Reading a nanobody interface, one round at a time

The target is a bacterial protein containing a peptidase M15A C-terminal domain, and the binder is a 122-residue nanobody.

Target sequence: MSLDLSQNLSPNFKLIEFVVSQTAERRGIDNTPQQLEIDRLKILCETILEPARAALGSLRISSGYRCPELNSAIGGAKHSAHMQGYAADVIPLHVSRIEFAKWVARNAQFDQIILEFGTPGEPAWIHVSCDPRFRKQILRTAHGGYEFATL

Starting nanobody: EVQLVESGGGVVQPGGSLRLSCAASGFTFDRYVMTWYRQAAGIERELIADIIHIGDTYYVDSVKGRFTISRDNSENTMYLQMNSLRAEDTGLYYCAARDLYIYSPRRERKYWGQGTLVTVSS

The two are predicted to dock like this:
Amino acid sequence: MSLDLSQNLSPNFKLIEFVVSQTAERRGIDNTPQQLEIDRLKILCETILEPARAALGSLRISSGYRCPELNSAIGGAKHSAHMQGYAADVIPLHVSRIEFAKWVARNAQFDQIILEFGTPGEPAWIHVSCDPRFRKQILRTAHGGYEFATL
Amino acid sequence: EVQLVESGGGVVQPGGSLRLSCAASGFTFDRYVMTWYRQAAGIERELIADIIHIGDTYYVDSVKGRFTISRDNSENTMYLQMNSLRAEDTGLYYCAARDLYIYSPRRERKYWGQGTLVTVSS
Repeated sequence: MSLDLSQNLSPNFKLIEFVVSQTAERRGIDNTPQQLEIDRLKILCETILEPARAALGSLRISSGYRCPELNSAIGGAKHSAHMQGYAADVIPLHVSRIEFAKWVARNAQFDQIILEFGTPGEPAWIHVSCDPRFRKQILRTAHGGYEFATL
Repeated sequence: EVQLVESGGGVVQPGGSLRLSCAASGFTFDRYVMTWYRQAAGIERELIADIIHIGDTYYVDSVKGRFTISRDNSENTMYLQMNSLRAEDTGLYYCAARDLYIYSPRRERKYWGQGTLVTVSS
């Protein structure tokens, strides 16, 4: 039975936005989530992304679910929340990435917010996750890993 | 009126087992994150395990492998099966519940039980 990628995870987010990957296509990697990961993506959408979208305008998902093979191929962390279906990398279309990160930090229940890469003062995207640890950690990329950040 | 009532605490020898229950009423149980906390004397409450409505669980390292959290949405009850108990597991065990779908800290509601005492001693 094939998975319908056009299905809605929530009113404004479709499954396809979270599974499409140029790397997976180029390498022939099947990045199809199981129902458990889809259920987790629905939670991410309903508890973080939809509220953020309502407040801040449209959001682009640059990475969502990553199967183990895909996560390895792109150099992702061995226990990445992306492999569980609990994380997405987000680029807001109408506000700064820092403004998006601040909004999530103040208004949502999250495990991690990571200000990833980019130039001084402007990360390339914002990683958000909502797995059950709910640590409320705010991090940024740094030489040799991650460090705590202030928003 | 929201109520969380813990039960199942008691005195047990090291290596023993206990099963705690948290009976919930007054809210839509199957939308909530259900959590067990424990508090030893003189220490702040610590989260030890939680379970979300779709069944995913989290455990702190000190209890992983020994404790199992579960929920029965049809009975509005959460459980904590505690095996291989140690002296450091002694404390007051609380259940807590919060609505995962609250979008603002101002609106967040976390409900607490009154606690059930677990004593692990020779």

The site combines helical target residues, including D39, R40, I43, E46, T47 and N107, with the loop residues Y86, Q109, P132, R133, F134 and K136. Numbering runs sequentially along each chain and follows no antibody scheme. Every structure and every change in binding here is computed, not measured. Each round mutates the best design so far and is judged against it.

Round 1 makes D99N and Y101F in the binder's CDR3. D99 has a backbone hydrogen bond to target Q109, and Y101 rests against target E46 and T47. Does the pair improve binding?

Prediction: Yes, and both mutations are kept. N99 has no steady contact, while F101 keeps the same partners as the tyrosine. The ring appears sufficient there without its hydroxyl, though the gain could also come from removing the charge at 99.

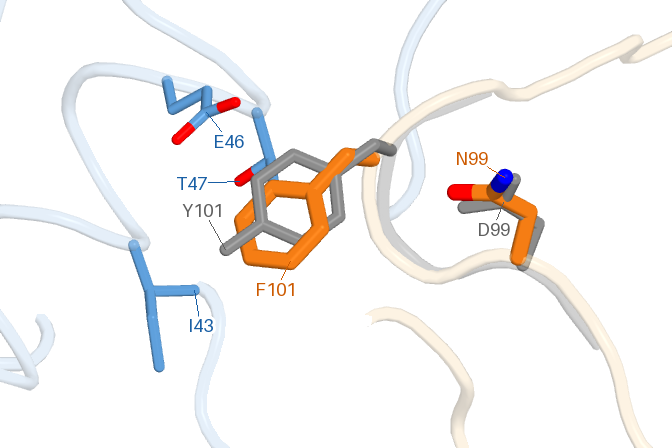
D99N and Y101F beside target I43, E46 and T47, with old side chains gray, new ones orange and target residues blue. Each close-up shows one of several predicted models, with close polar atoms joined by dashes; the text goes by what most predictions agree on, which may be fewer bonds.

Round 2 tries R31Y in CDR1 and I54F in CDR2. R31 forms a salt bridge with target E46, and I54 lies against target D39 and I43. Do these mutations affect how the nanobody binds?

Prediction: They seem to: binding weakens greatly. The variant cannot be placed on the target with confidence. Tyrosine cannot supply the positive charge, and phenylalanine may crowd the helix, so either could be responsible.

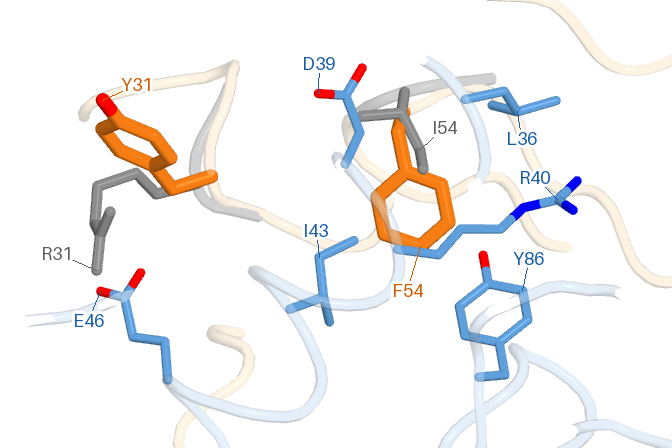
R31Y and I54F with target D39, I43 and E46.

Round 3 pairs D56Y in CDR2 with Y103W in CDR3. D56 makes a salt bridge to target R40 and both touches and hydrogen-bonds to target Y86. Binder Y103 lies along target N107, A108 and Q109 and hydrogen-bonds to K136. Tighter or looser binding?

Prediction: Much looser. No reliable bound arrangement emerges. Both mutations add bulk and replace groups that make polar contacts, which may explain the loss.

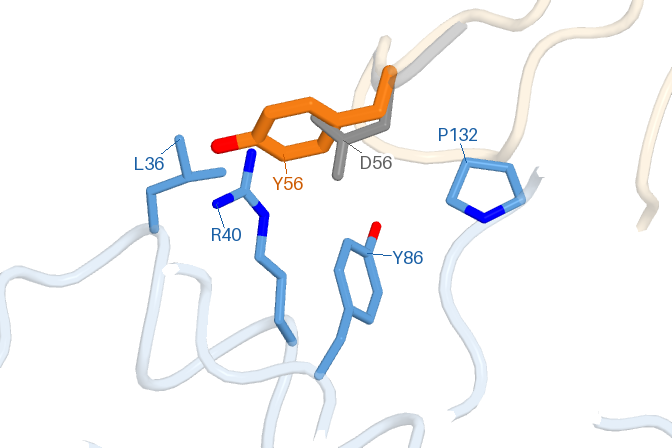
D56Y with target L36, R40, Y86 and P132.

Round 4 makes D50Q and T57S in CDR2. D50 only grazes target P132 and F134, and T57 has no lasting contact. Would these tighten or loosen the grip?

Prediction: Tighten it, so both carry forward. Q50 hydrogen-bonds to the backbone of target P132, plausibly because glutamine reaches farther and can donate a hydrogen bond. S57 still has no steady partner, but an indirect contribution remains possible.

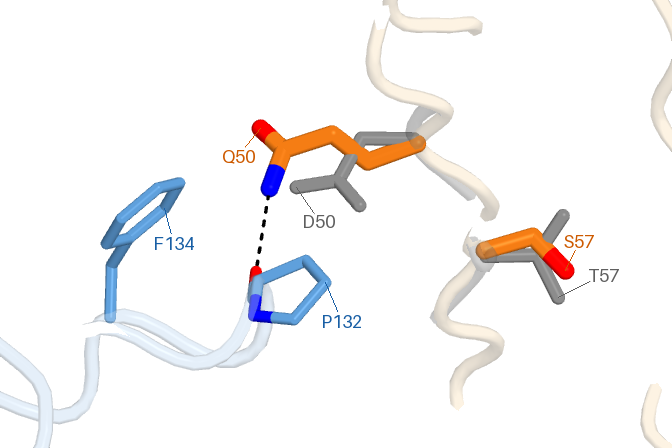
D50Q and T57S with target P132 and F134.

Round 5 combines D56M with R98T in CDR3. D56 holds target R40 and Y86, while R98 hydrogen-bonds to target Q109. Does this improve binding?

Prediction: No, it makes binding far worse. The nanobody has no convincing placement. Methionine cannot form the salt bridge, and threonine may be too short to reach Q109.

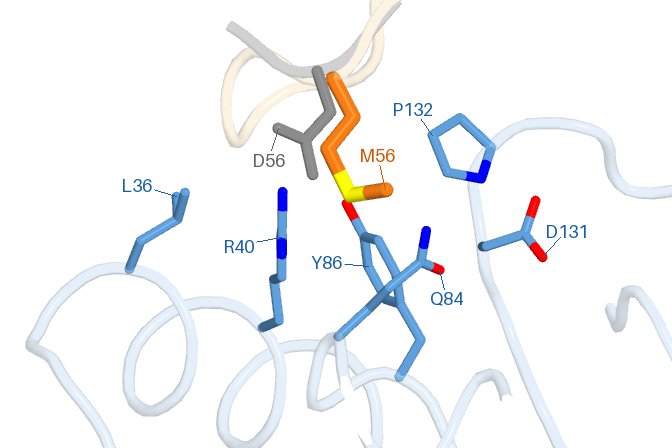
D56M with target R40, Q84, Y86 and P132.

Round 6 brings I52V in CDR2 and P105N in CDR3. I52 sits against target P132, and P105 just brushes target R106 and N107. Is binding affected?

Prediction: It seems to be: binding weakens. V52 touches target P132 and F134, while N105 finds no stable partner. Some contacts appear elsewhere, including binder L100 against target T47, but binder Y103 loses target Q109 and K136. Removing a rigid proline may reshape CDR3, though the smaller side chain at 52 could also matter.

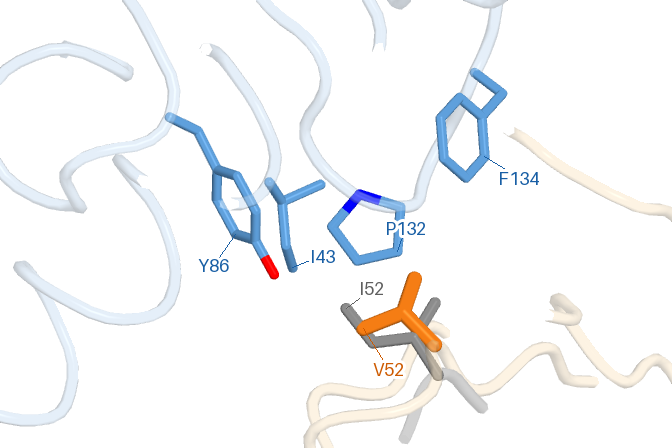
I52V with target I43, Y86, P132 and F134.

Round 7 makes D56Q alone, putting an amide in place of the carboxylate that meets target R40 and Y86. Tighter or looser?

Prediction: Far looser. No trustworthy complex forms in the model, and here the loss belongs to a single position. Glutamine can still hydrogen-bond, so polarity alone appears insufficient. The missing charge, the extra length or both could be the cause.

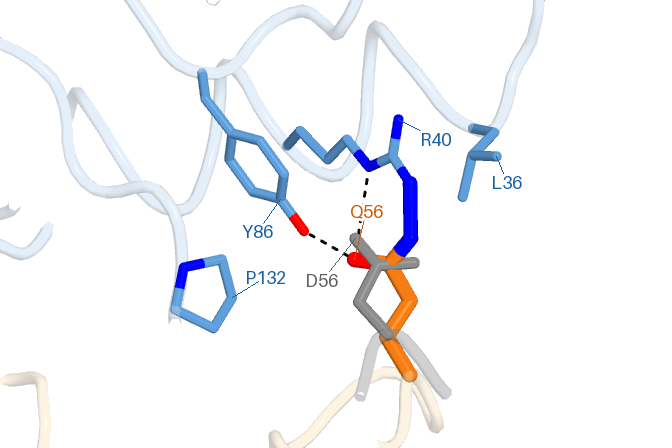
D56Q with target L36, R40, Y86 and P132.

Round 8 tries D56R with L100M in CDR3. D56 pairs with target R40 and Y86, and L100 leans on target F134. Would the grip tighten or loosen?

Prediction: It loosens sharply. The binding geometry is left uncertain. An arginine facing target R40 probably turns attraction into repulsion, so little can be concluded about methionine at 100.

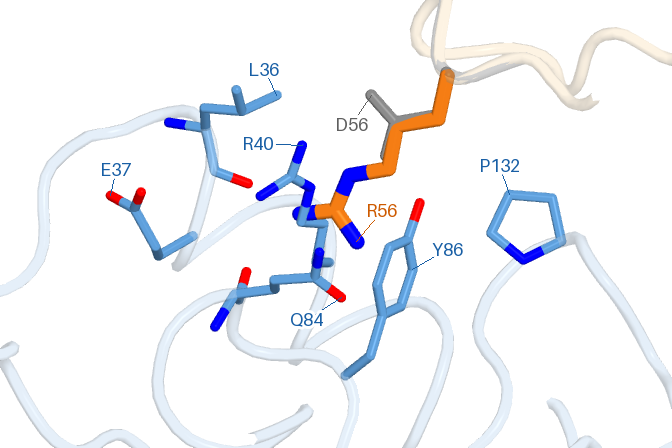
D56R with target E37, R40, Q84 and Y86.

Round 9 makes D56E alone. The side chain that meets target R40 and Y86 keeps its charge and grows by one methylene. Does this improve binding?

Prediction: No, it makes binding much worse. Even with the charge preserved, no dependable placement is found. Taken with the other replacements at 56, this suggests that the site needs a carboxylate at just the reach of aspartate.

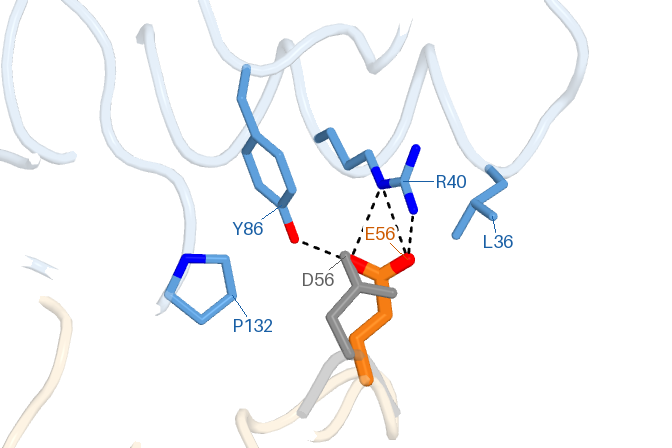
D56E with target L36, R40, Y86 and P132.

Round 10 combines I52Y and L100G. The old side chains rest on the same target loop, I52 on P132 and L100 on F134. Does the pair affect binding?

Prediction: It seems to: binding weakens severely. The model cannot settle on a complex. Tyrosine may be too large at 52, while glycine removes a hydrophobic side chain and may slacken CDR3.

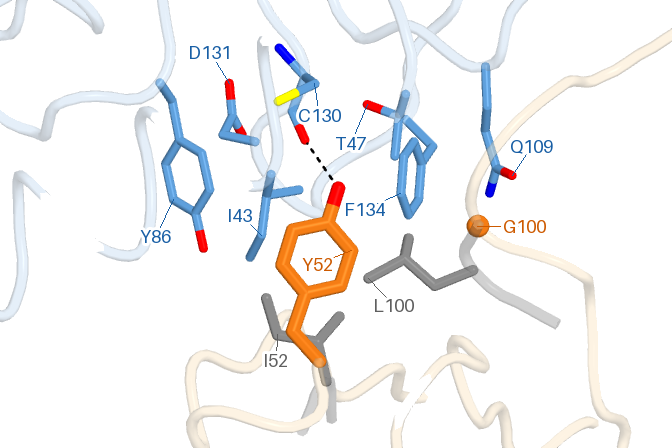
I52Y and L100G with target I43, T47, Y86, Q109 and F134.

Round 11 makes L100H and Y103F. L100 touches target F134, and binder Y103 contacts target N107, A108 and Q109, with a hydrogen bond to K136. Tighter or looser?

Prediction: Looser. H100 keeps F134 and adds target T47 and a backbone hydrogen bond to Q109. F103 trades the tyrosine's partners for target P51. Binder V33, Q50 and I52 gain contact with F134, but I52 leaves P132 and R31 loses its salt bridge. The rearranged interface may fit less well, though neither mutation can be singled out.

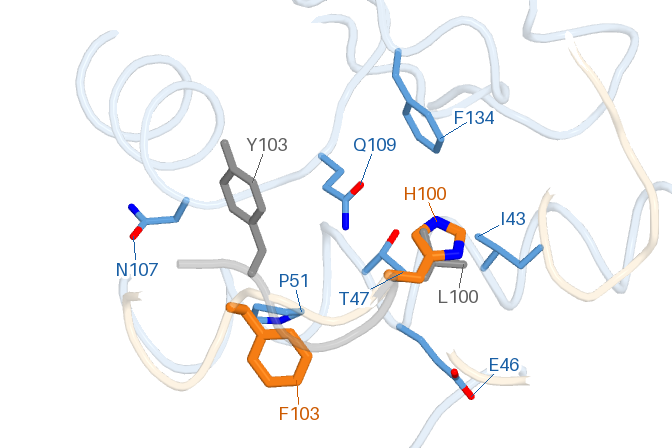
L100H and Y103F with target T47, P51, N107, Q109 and F134.

Round 12 makes S104G alone, at a CDR3 serine with no steady target contact. Would it tighten or loosen the grip?

Prediction: Tighten it, and the glycine stays. The backbone of G104 hydrogen-bonds to that of target N107, and binder N99, L100 and I102 gain backbone hydrogen bonds to target Q109. Glycine's flexibility probably lets the loop lie more snugly along the target. That appears to outweigh the contacts lost between binder R31, I54 and Y103 and target E46, D39 and N107, respectively.

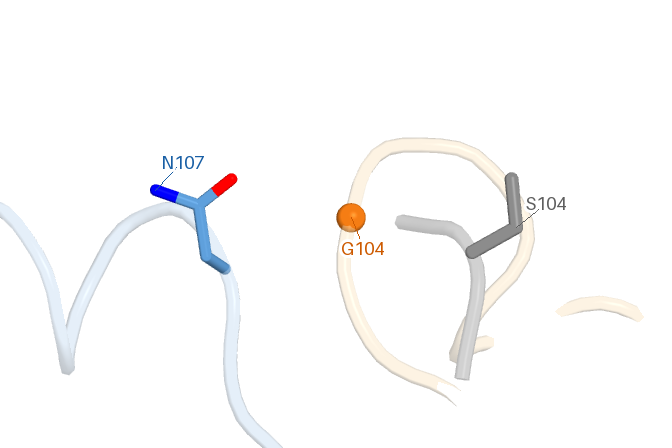
S104G with target N107.

Round 13 tries I52W and Y58K in CDR2. I52 now rests against target F134, and Y58 against target R133. Does the pair improve binding?

Prediction: No, it makes binding far worse. No credible bound structure results. Tryptophan may overfill the space at 52, as suspected for tyrosine, and lysine would put a positive charge near R133.

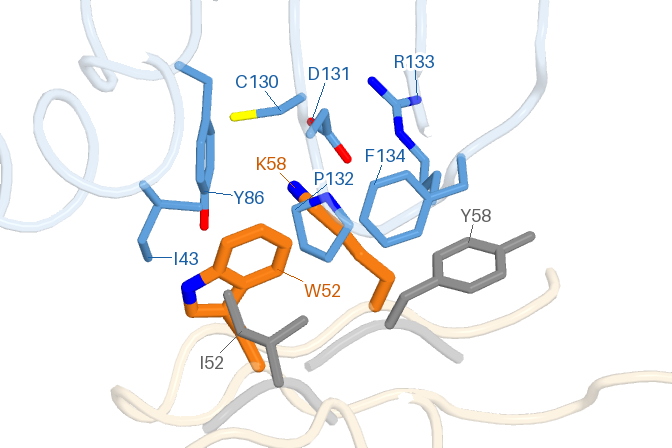
I52W and Y58K with target Y86, P132, R133 and F134.

Round 14 makes Q50D, restoring the starting residue, and R107A in CDR3. Q50 hydrogen-bonds to the backbone of target P132. Binder R107 hydrogen-bonds to the backbone of target A105, R106 and A108, lies along target N107 to Q109, and has a backbone hydrogen bond to Q109. Is binding affected?

Prediction: It seems to be: binding improves, and both mutations are kept. D50 touches target P132, and A107 touches only Q109. Binder R31 regains its salt bridge to E46, while binder V33 and Y58 gain target F134 and P132, respectively. The local losses do not explain the improvement, but the shorter side chains may let the whole nanobody seat better.

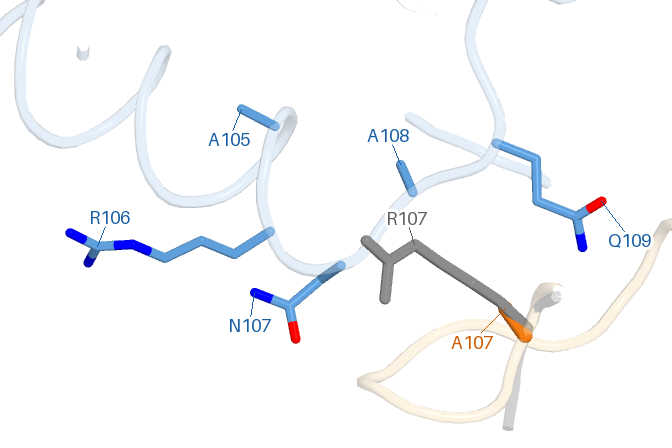
Binder R107A with target A105, R106, N107, A108 and Q109.

Round 15 combines R31A with E108Q in CDR3. R31 forms a salt bridge with target E46, and binder E108 lies against target K136 and forms another. Tighter or looser?

Prediction: Much looser. Neither new residue holds a steady contact. The nanobody shifts, and its D50, I52 and Y58 all come away from target P132. The charge pairs may together help set its orientation.

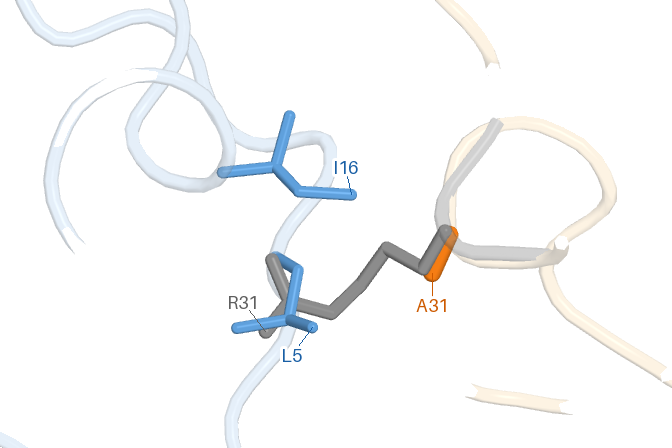
R31A with target L5 and I16.

Round 16 tries R31G and R98W, replacing the arginines that meet target E46 and Q109, respectively. Would this tighten or loosen the grip?

Prediction: Loosen it greatly. Where the variant would sit is unclear. Glycine offers nothing to pair with E46, and a rigid tryptophan may not fit where a flexible arginine reaches Q109.

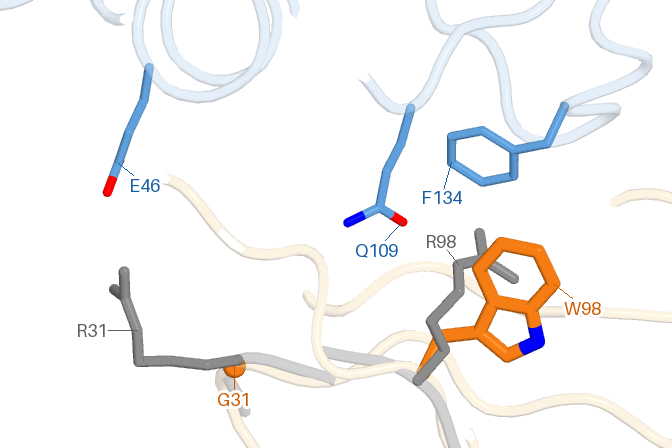
R31G and R98W with target E46, Q109 and F134.

Round 17 makes D50V and S57M. D50 rests on target P132, which S57 only skims. Does this improve binding?

Prediction: No, it makes binding far worse. V50 still touches P132, and M57 has no lasting contact. Binder I54 and R98 gain some packing, but R31 loses its salt bridge, I52 leaves target F134, and D56 no longer packs against target Y86. The hydrophobic replacements may act indirectly, by disturbing how CDR2 sits.

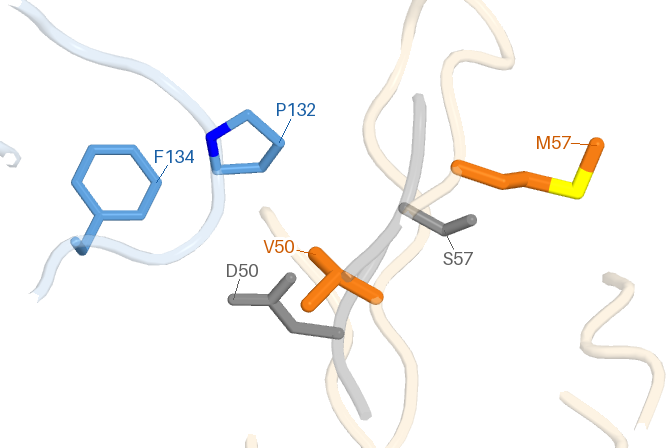
D50V and S57M with target P132 and F134.

Round 18 pairs R98H with G104Q. R98 hydrogen-bonds to target Q109, and G104 bonds backbone to backbone with target N107. Do these mutations affect binding?

Prediction: They seem to: binding weakens greatly. Both hydrogen bonds survive, and H98 also packs against Q109, so the local contacts do not explain the loss. The nanobody shifts, however, separating its R31 from target E46 and its D50 and I52 from target P132. The altered CDR3 may keep its own hold at the expense of the other loops.

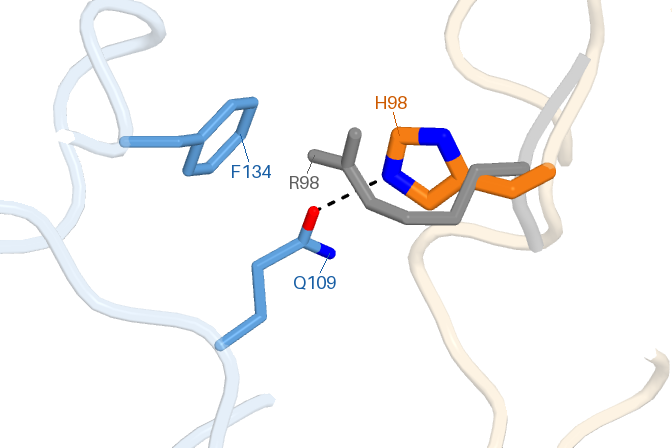
R98H with target Q109 and F134.

The best design overall comes from round 14 and differs from the start by T57S, D99N, Y101F, S104G and R107A. It is predicted to bind far better than the starting nanobody, with moderate confidence in the modelled interface.

Final sequence: EVQLVESGGGVVQPGGSLRLSCAASGFTFDRYVMTWYRQAAGIERELIADIIHIGDSYYVDSVKGRFTISRDNSENTMYLQMNSLRAEDTGLYYCAARNLFIYGPRAERKYWGQGTLVTVSS

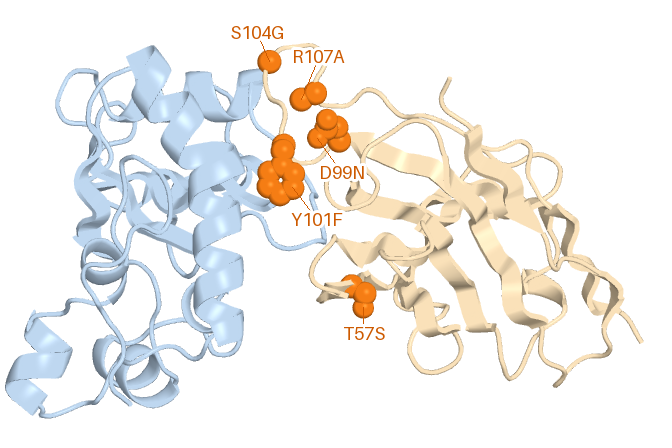
The whole final complex, with the target pale blue, the binder pale orange and the side chains that differ from the start as orange spheres.

So what does this target want from a binder? Most clearly, the predictions favor aspartate at binder position 56, facing target R40 and Y86, where even glutamate or glutamine fails. They also favor keeping binder R31 opposite target E46, E108 opposite K136 and R98 beside Q109, although that evidence comes from paired mutations and the R31 salt bridge is absent from one improved design.

For packing, the predictions favor medium-sized aliphatic side chains at binder 52, 54 and 100, covering target P132, F134, I43 and T47. Aromatic rings complete the modelled surface, with binder Y58 on target P132 and R133, F101 on target E46 and T47, and Y103 on target P51 and W103. In CDR3 they favor glycine at 104, with backbone hydrogen bonds from the loop to target N107 and Q109, and a small alanine at 107, tested together with aspartate at 50. They argue against replacing D56 and, less directly, against large aromatics at 52 or 54, hydrophobic replacements at 50 and 57 together, and removing the charges at 31 and 108.